Biochemist: A tryptophan sits on a strand in this site, which also holds several acidic residues. The target is a predicted DNA-binding protein with a PD1-like DNA-binding motif, from Slackia heliotrinireducens.

Its sequence is: MQYRREGDRILIRVDKDEEIVQTILDVCRKEAVRGGVFVGIGGCDWANVGSYVPEKGTFKDHEVAGVLEMVSLNGNVTEEDGELAVHAHVAFSSFEGDACTTVAGHLLSAHVCFTAEILLTVTGPIGKVLDPRAGIMVWDL

The starting nanobody is: QVQLVETGGGLVQPGGSLRLSCTASGFTFSDKGMTWYRQAPGKQRELVAVIFSDSGSTNYTDSVRGRFTISRDNTKNMVYLQMNSLKPEDTAVYYCNVAGKNSWGQGTQVTVSS

Predicted starting complex, target first:
Amino acid sequence: MQYRREGDRILIRVDKDEEIVQTILDVCRKEAVRGGVFVGIGGCDWANVGSYVPEKGTFKDHEVAGVLEMVSLNGNVTEEDGELAVHAHVAFSSFEGDACTTVAGHLLSAHVCFTAEILLTVTGPIGKVLDPRAGIMVWDL
Amino acid sequence: QVQLVETGGGLVQPGGSLRLSCTASGFTFSDKGMTWYRQAPGKQRELVAVIFSDSGSTNYTDSVRGRFTISRDNTKNMVYLQMNSLKPEDTAVYYCNVAGKNSWGQGTQVTVSS
Repeated sequence: MQYRREGDRILIRVDKDEEIVQTILDVCRKEAVRGGVFVGIGGCDWANVGSYVPEKGTFKDHEVAGVLEMVSLNGNVTEEDGELAVHAHVAFSSFEGDACTTVAGHLLSAHVCFTAEILLTVTGPIGKVLDPRAGIMVWDL
Repeated sequence: QVQLVETGGGLVQPGGSLRLSCTASGFTFSDKGMTWYRQAPGKQRELVAVIFSDSGSTNYTDSVRGRFTISRDNTKNMVYLQMNSLKPEDTAVYYCNVAGKNSWGQGTQVTVSS
């Protein structure tokens, strides 16, 4: 991977055989980032995507594989109990014969087969707090 | 707290085999996909193999496909990497990880040298 920081903006290139989520975390550790948001595009060949399972109240992972156009990557970096965490949503498109299919969800990991290009906008630290109305962890603003 | 302990590394000749093991704790192991990474000196960490929790399916980076096999034992909270037909370019520190977590063990060194 290569990255360049320009003030509060960090340009990140994820290279072939690297993993997107861990690359974002690695840059955040190197640059002492404790809060931020990111967007990106890229090309992957397999990914671990999470889908929410209401009956379990949690996410279950599943495979997405093929020549995957990562048409959307959006997410944030937060600090939870002193540890950095990435929360990312992704959309992949691919062709199956003549049909174009799209799979979207929580990105847990993605294996880059060409490149991924990410802009990280650095903020001050972003913590999390339980919202009892929604029953989920939300930004502590 | 997620804890990961890698074992089974060592020195092996080209064409040899090793079996890596990873013991995991601090999360519900059977609900999570598990991943092996490696890092060669002076290089970025690369993703090697994954075993998914939903179907138990597996995937591999191209350079190890057909030579390495990832597997898991949910009763022991263990993930394995069977490495066959080892090459000098497989020389690295190997790490296991749970997908989406920022927790790493110390890794285990694999050295393939004649």

Structural biologist: All structures and binding outcomes here are computed, and none is measured. Numbering runs sequentially along each chain, without an antibody scheme.

Biochemist: Would the nanobody bind less well with G to T at position 33, in CDR1?

Structural biologist: No, it is predicted to bind better, and becomes the current lead. Glycine offers target D61 only a backbone hydrogen bond. Threonine keeps that, adds one from its hydroxyl and rests against target N48, which plausibly explains the gain.

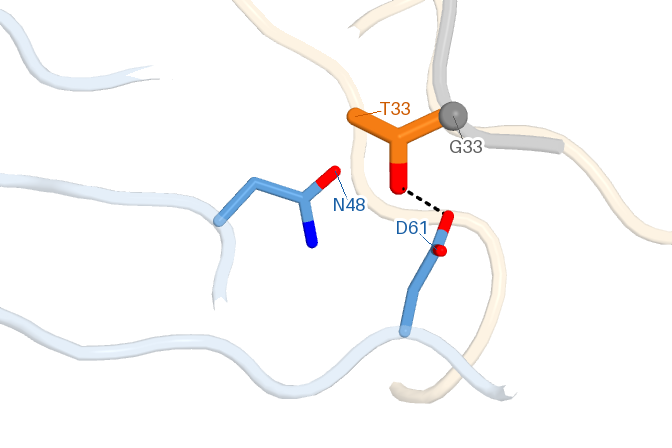
G to T at position 33, with the old residue gray, the new one orange, and target N48 and D61 blue. In every panel, a dashed line is a polar contact in that particular model; the description keeps to bonds found in a majority of the models.

Biochemist: Is V to T at position 50, in CDR2, bad news for binding?

Structural biologist: No, good news: predicted binding rises, and the substitution is kept. Both side chains lie against target W46, but the similarly shaped threonine also hydrogen-bonds to it, apparently adding a polar contact without sacrificing fit.

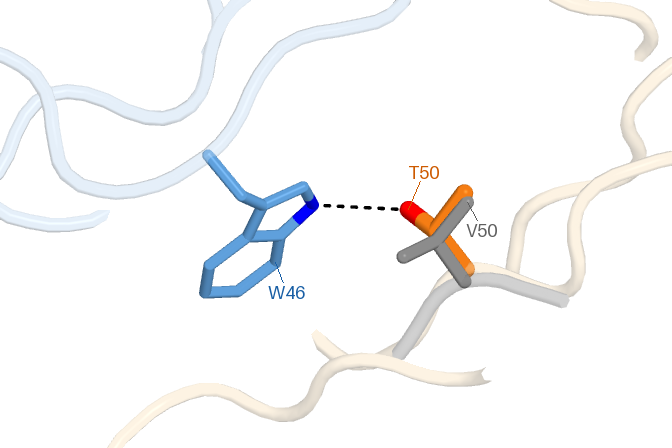
V to T at position 50, beside target W46.

Biochemist: Do D to S at position 31 and N to Y at position 59 together reduce affinity?

Structural biologist: Yes, predicted affinity falls far below the current lead's. In CDR1, either residue at 31 only grazes target D61. In CDR2, Y59 stays against target W46 and reaches H111, but gives up asparagine's hydrogen bond to target E63. Framework packing against target D17 and E19 also thins, so the larger ring may shift the binder, though the pair prevents assigning blame.

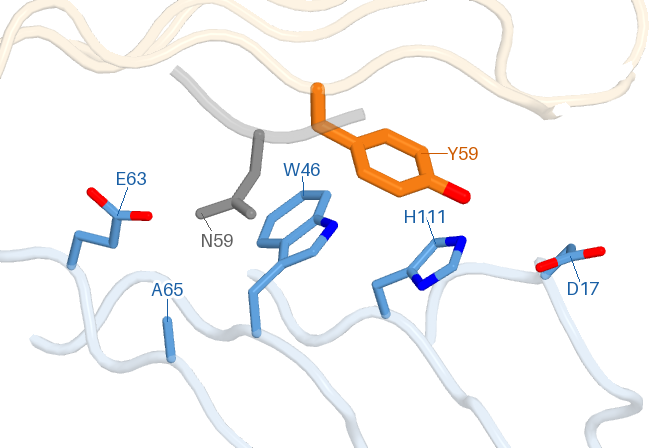
N to Y at position 59, near target W46, E63 and H111.

Biochemist: How is binding affected by S to L at position 57 with T to S at position 58?

Structural biologist: Negatively, in the prediction. In CDR2, S57 hydrogen-bonds to target E63, whereas leucine has no hydroxyl and hardly meets it. Binder position 58 has no stable contact either way. The lost bond is the likelier cause, but it isn't isolated.

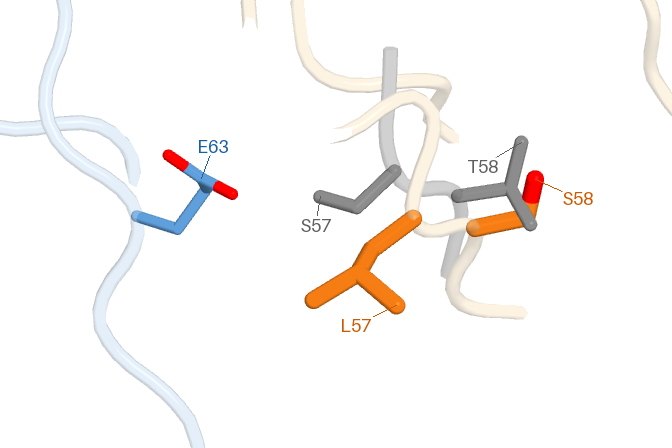
S to L at position 57 and T to S at position 58, with target E63.

Biochemist: Would a variant with F to G at position 52 and N to R at position 97 bind less well than the current lead?

Structural biologist: Yes, it is expected to bind far less well. F52 in CDR2 covers target W46, A47, N48 and E63, while N97 in CDR3 just brushes target Q22. The variant can't be placed reliably, so lost aromatic packing and crowding by arginine are only possibilities.

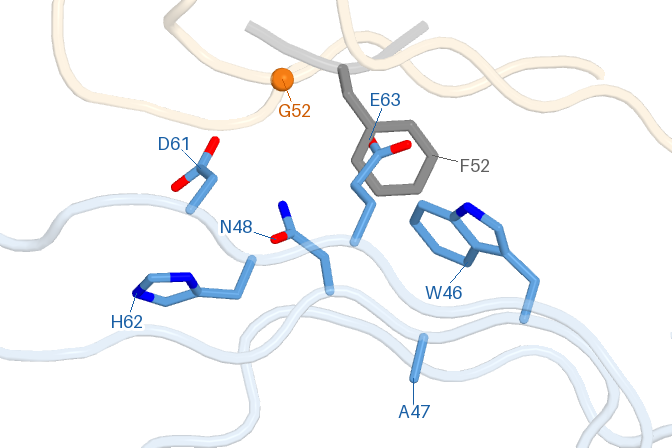
F to G at position 52, with target W46, A47, N48 and E63.

Biochemist: Is N to Y at position 59 plus N to F at position 102 bad news?

Structural biologist: Yes, predicted binding suffers badly. N59 hydrogen-bonds to target E63, and N102 in CDR3 to target R29 and the backbone of L84. Phenylalanine's side chain cannot make such bonds, but no dependable arrangement emerges to show what either ring does.

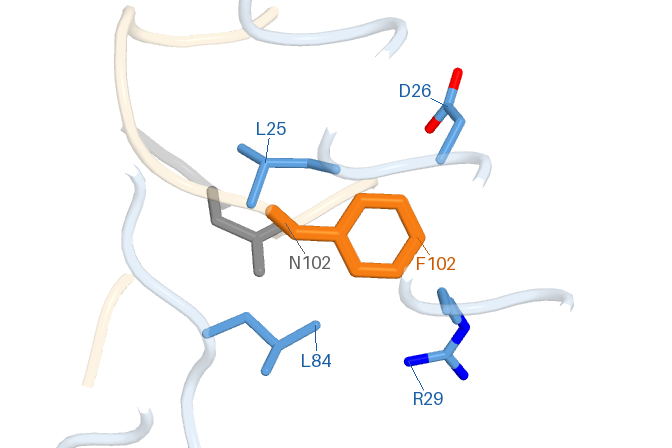
N to F at position 102, near target L25, R29 and L84.

Biochemist: Does T to K at position 33 reduce affinity?

Structural biologist: Yes, computed affinity drops sharply. In the current lead, T33 touches and hydrogen-bonds to target N48. Lysine might seem suited to nearby target D61, but may be too long for the space. Its contacts are unknown, because the variant's placement is uncertain.

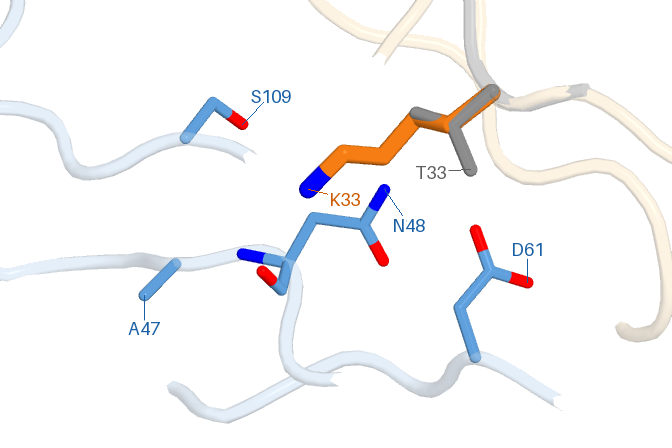
T to K at position 33, laid onto the earlier design's pose beside target N48 and D61.

Biochemist: How is binding affected by N to Y at position 102?

Structural biologist: Very negatively, by prediction. The compact asparagine fits against target L25 while bonding to R29 and the L84 backbone. Tyrosine gives no trustworthy complex, as in the trial containing phenylalanine here, suggesting that this corner has little room for a ring.

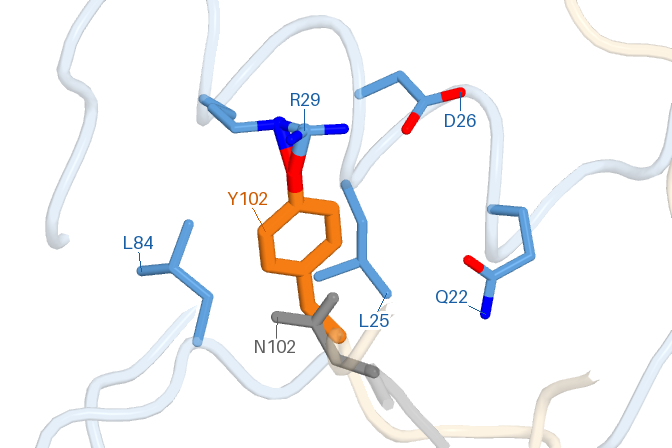
N to Y at position 102, near target L25, R29 and L84.

Biochemist: Would the variant with F to R at position 52 bind less well?

Structural biologist: Yes, modelled binding is far weaker. No clear binding geometry emerges, but a flexible, charged chain probably cannot replace the ring lying across target W46, A47 and N48, even with acidic E63 nearby. That fits the glycine trial too.

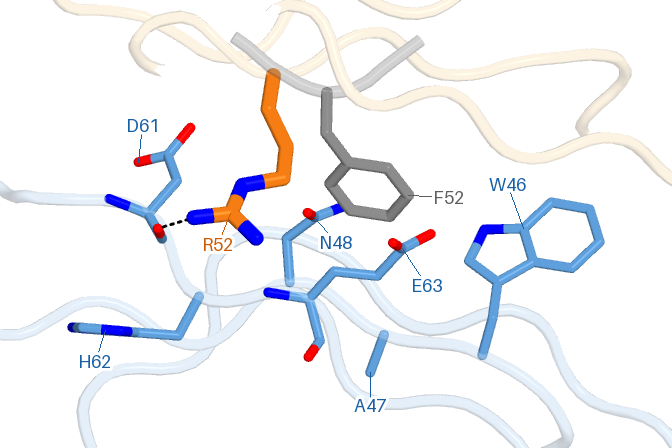
F to R at position 52, with target W46, A47, N48 and E63.

Biochemist: Is N to T at position 97 bad news for binding?

Structural biologist: Yes, predicted binding suffers. Asparagine's faint touch on target Q22 disappears, and binder F52 loses its packing against target W46. The effect may therefore be indirect, through how the loops sit.

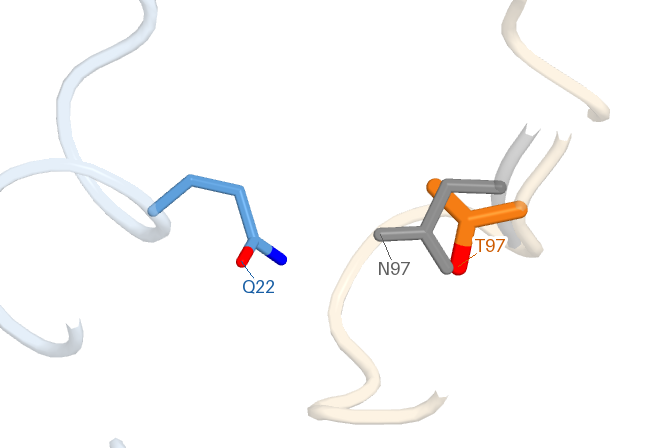
N to T at position 97, with target Q22.

Biochemist: Does T to K at the binder's position 58 reduce affinity?

Structural biologist: Yes, expected affinity decreases greatly. Neither residue contacts the target steadily, so local contacts don't explain it. Elsewhere, binder R45 loses its salt bridge to target D26, and binder D62 approaches the like-charged target D17, hinting at a shifted interface.

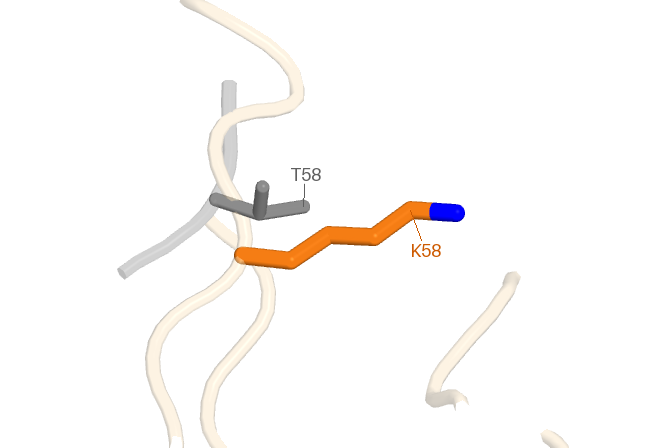
T to K at position 58, with no target residue close enough to draw.

Biochemist: How is binding affected by G to F at position 100 with N to A at position 102, both in CDR3?

Structural biologist: Positively, in the prediction, and this becomes the current lead. Position 100 loses its backbone hydrogen bond to target L108, and the phenylalanine finds no lasting partner. A102 stays against target L25 and bonds to R29 through its own backbone, losing the L84 bond. Meanwhile, binder A99 settles against target L108, and binder K32 and T33 gain hydrogen bonds to target T58 and D61, respectively. The benefit may come from reseating the loops.

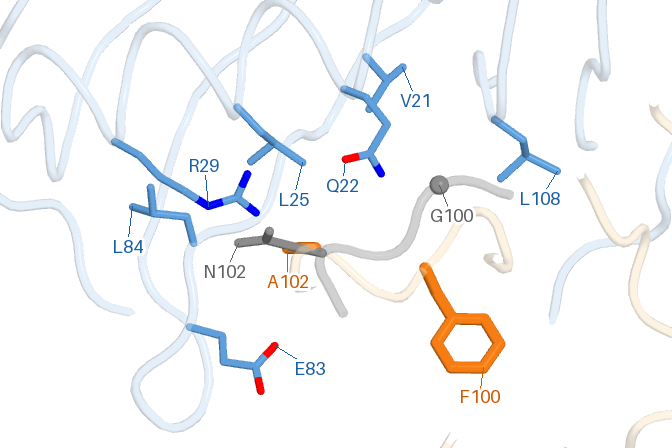
G to F at position 100 and N to A at position 102, with target L25, R29, L84 and L108.

Biochemist: Would A to D at position 99 make the current lead bind less well?

Structural biologist: Yes, predicted binding is far weaker. This CDR3 alanine rests its methyl group on target L108. The variant has no reliable placement, but burying a carboxylate against leucine is probably costly.

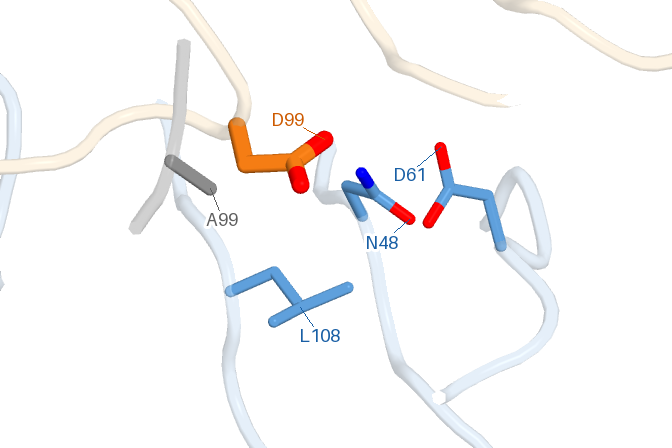
A to D at position 99, laid onto the earlier design's pose near target N48, D61 and L108.

Biochemist: Is F to G at position 100 bad news?

Structural biologist: Yes, computed binding suffers. Glycine recovers the backbone bond to target L108, while binder K32 loses its bond to target T58. Since A102 remains, this trial shows that F100 contributes, perhaps by restraining a loop that glycine leaves flexible.

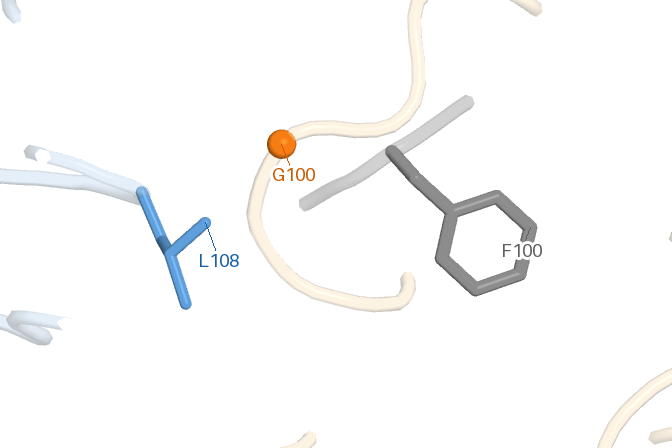
F to G at position 100, beside target L108.

Biochemist: Do T to V at position 50 and A to D at position 99 together reduce affinity?

Structural biologist: Yes, predicted affinity falls steeply. Valine forfeits the hydrogen bond to target W46. D99 bonds to target N48 and S109, but still lies against nonpolar L108. Earlier trials separately favor threonine and alanine at these positions, so both substitutions may hurt.

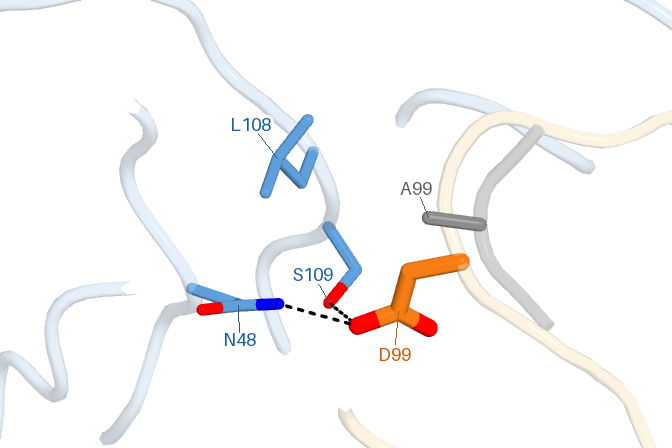
A to D at position 99, with target N48, L108 and S109.

Biochemist: How is binding affected by N to D at position 59?

Structural biologist: Very negatively, according to the prediction. In the current lead, N59 lies against target W46. Aspartate is similar in size but brings negative charge near target D45 and E63. Repulsion is plausible, although the variant's geometry is too uncertain to confirm it.

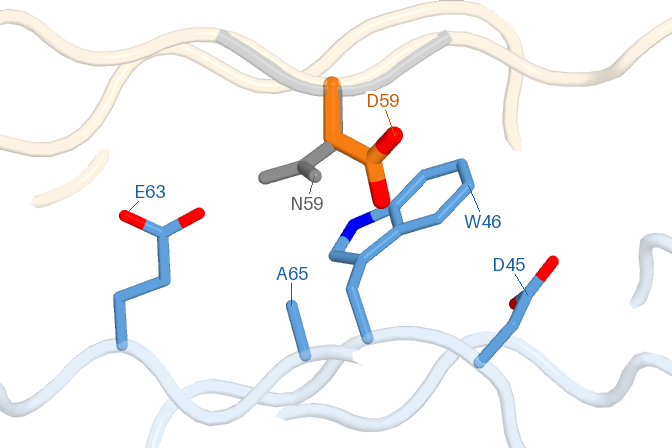
N to D at position 59, laid onto the earlier design's pose near target D45, W46 and E63.

Biochemist: Which design comes out best overall?

Structural biologist: The one carrying T33, T50, F100 and A102, which is predicted to bind far better than the starting nanobody.

Its sequence is: QVQLVETGGGLVQPGGSLRLSCTASGFTFSDKTMTWYRQAPGKQRELVATIFSDSGSTNYTDSVRGRFTISRDNTKNMVYLQMNSLKPEDTAVYYCNVAFKASWGQGTQVTVSS

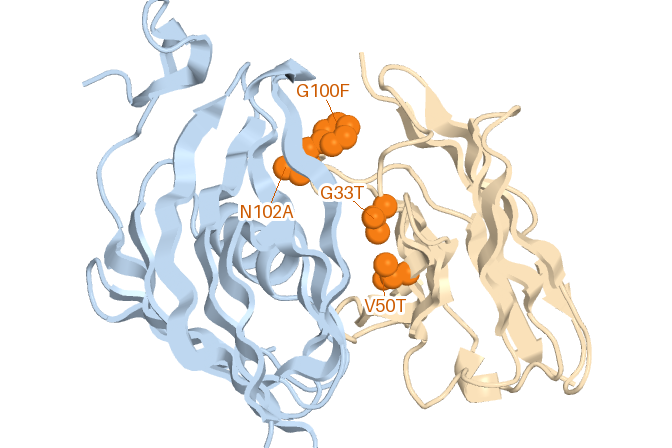
The final complex, with the target pale blue, the binder pale orange and side chains that differ from the start as orange spheres.

Biochemist: So what does this target want from a binder?

Structural biologist: The predictions favor surrounding target W46 with a small hydrogen-bonding side chain at binder position 50, an aromatic ring at 52 and a compact, neutral amide at 59. Short hydroxyl side chains at 33 and 57 suit target D61 and E63. In CDR3, they favor alanines at 99 and 102, against target L108 and L25, and phenylalanine over glycine at 100.

The framework also carries contacts, though no trial tests them: binder L47 lies against target E19, W46 and H111, while binder R45 and D62 form salt bridges with target D26 and K16.

The predictions disfavor lysine at 33 or 58, arginine at 52, aspartate at 59 or 99, threonine at 97, and bulky rings at 102 and probably 59. Despite the site's acidic residues, they favor close-fitting, neutral side chains over every added charge tried.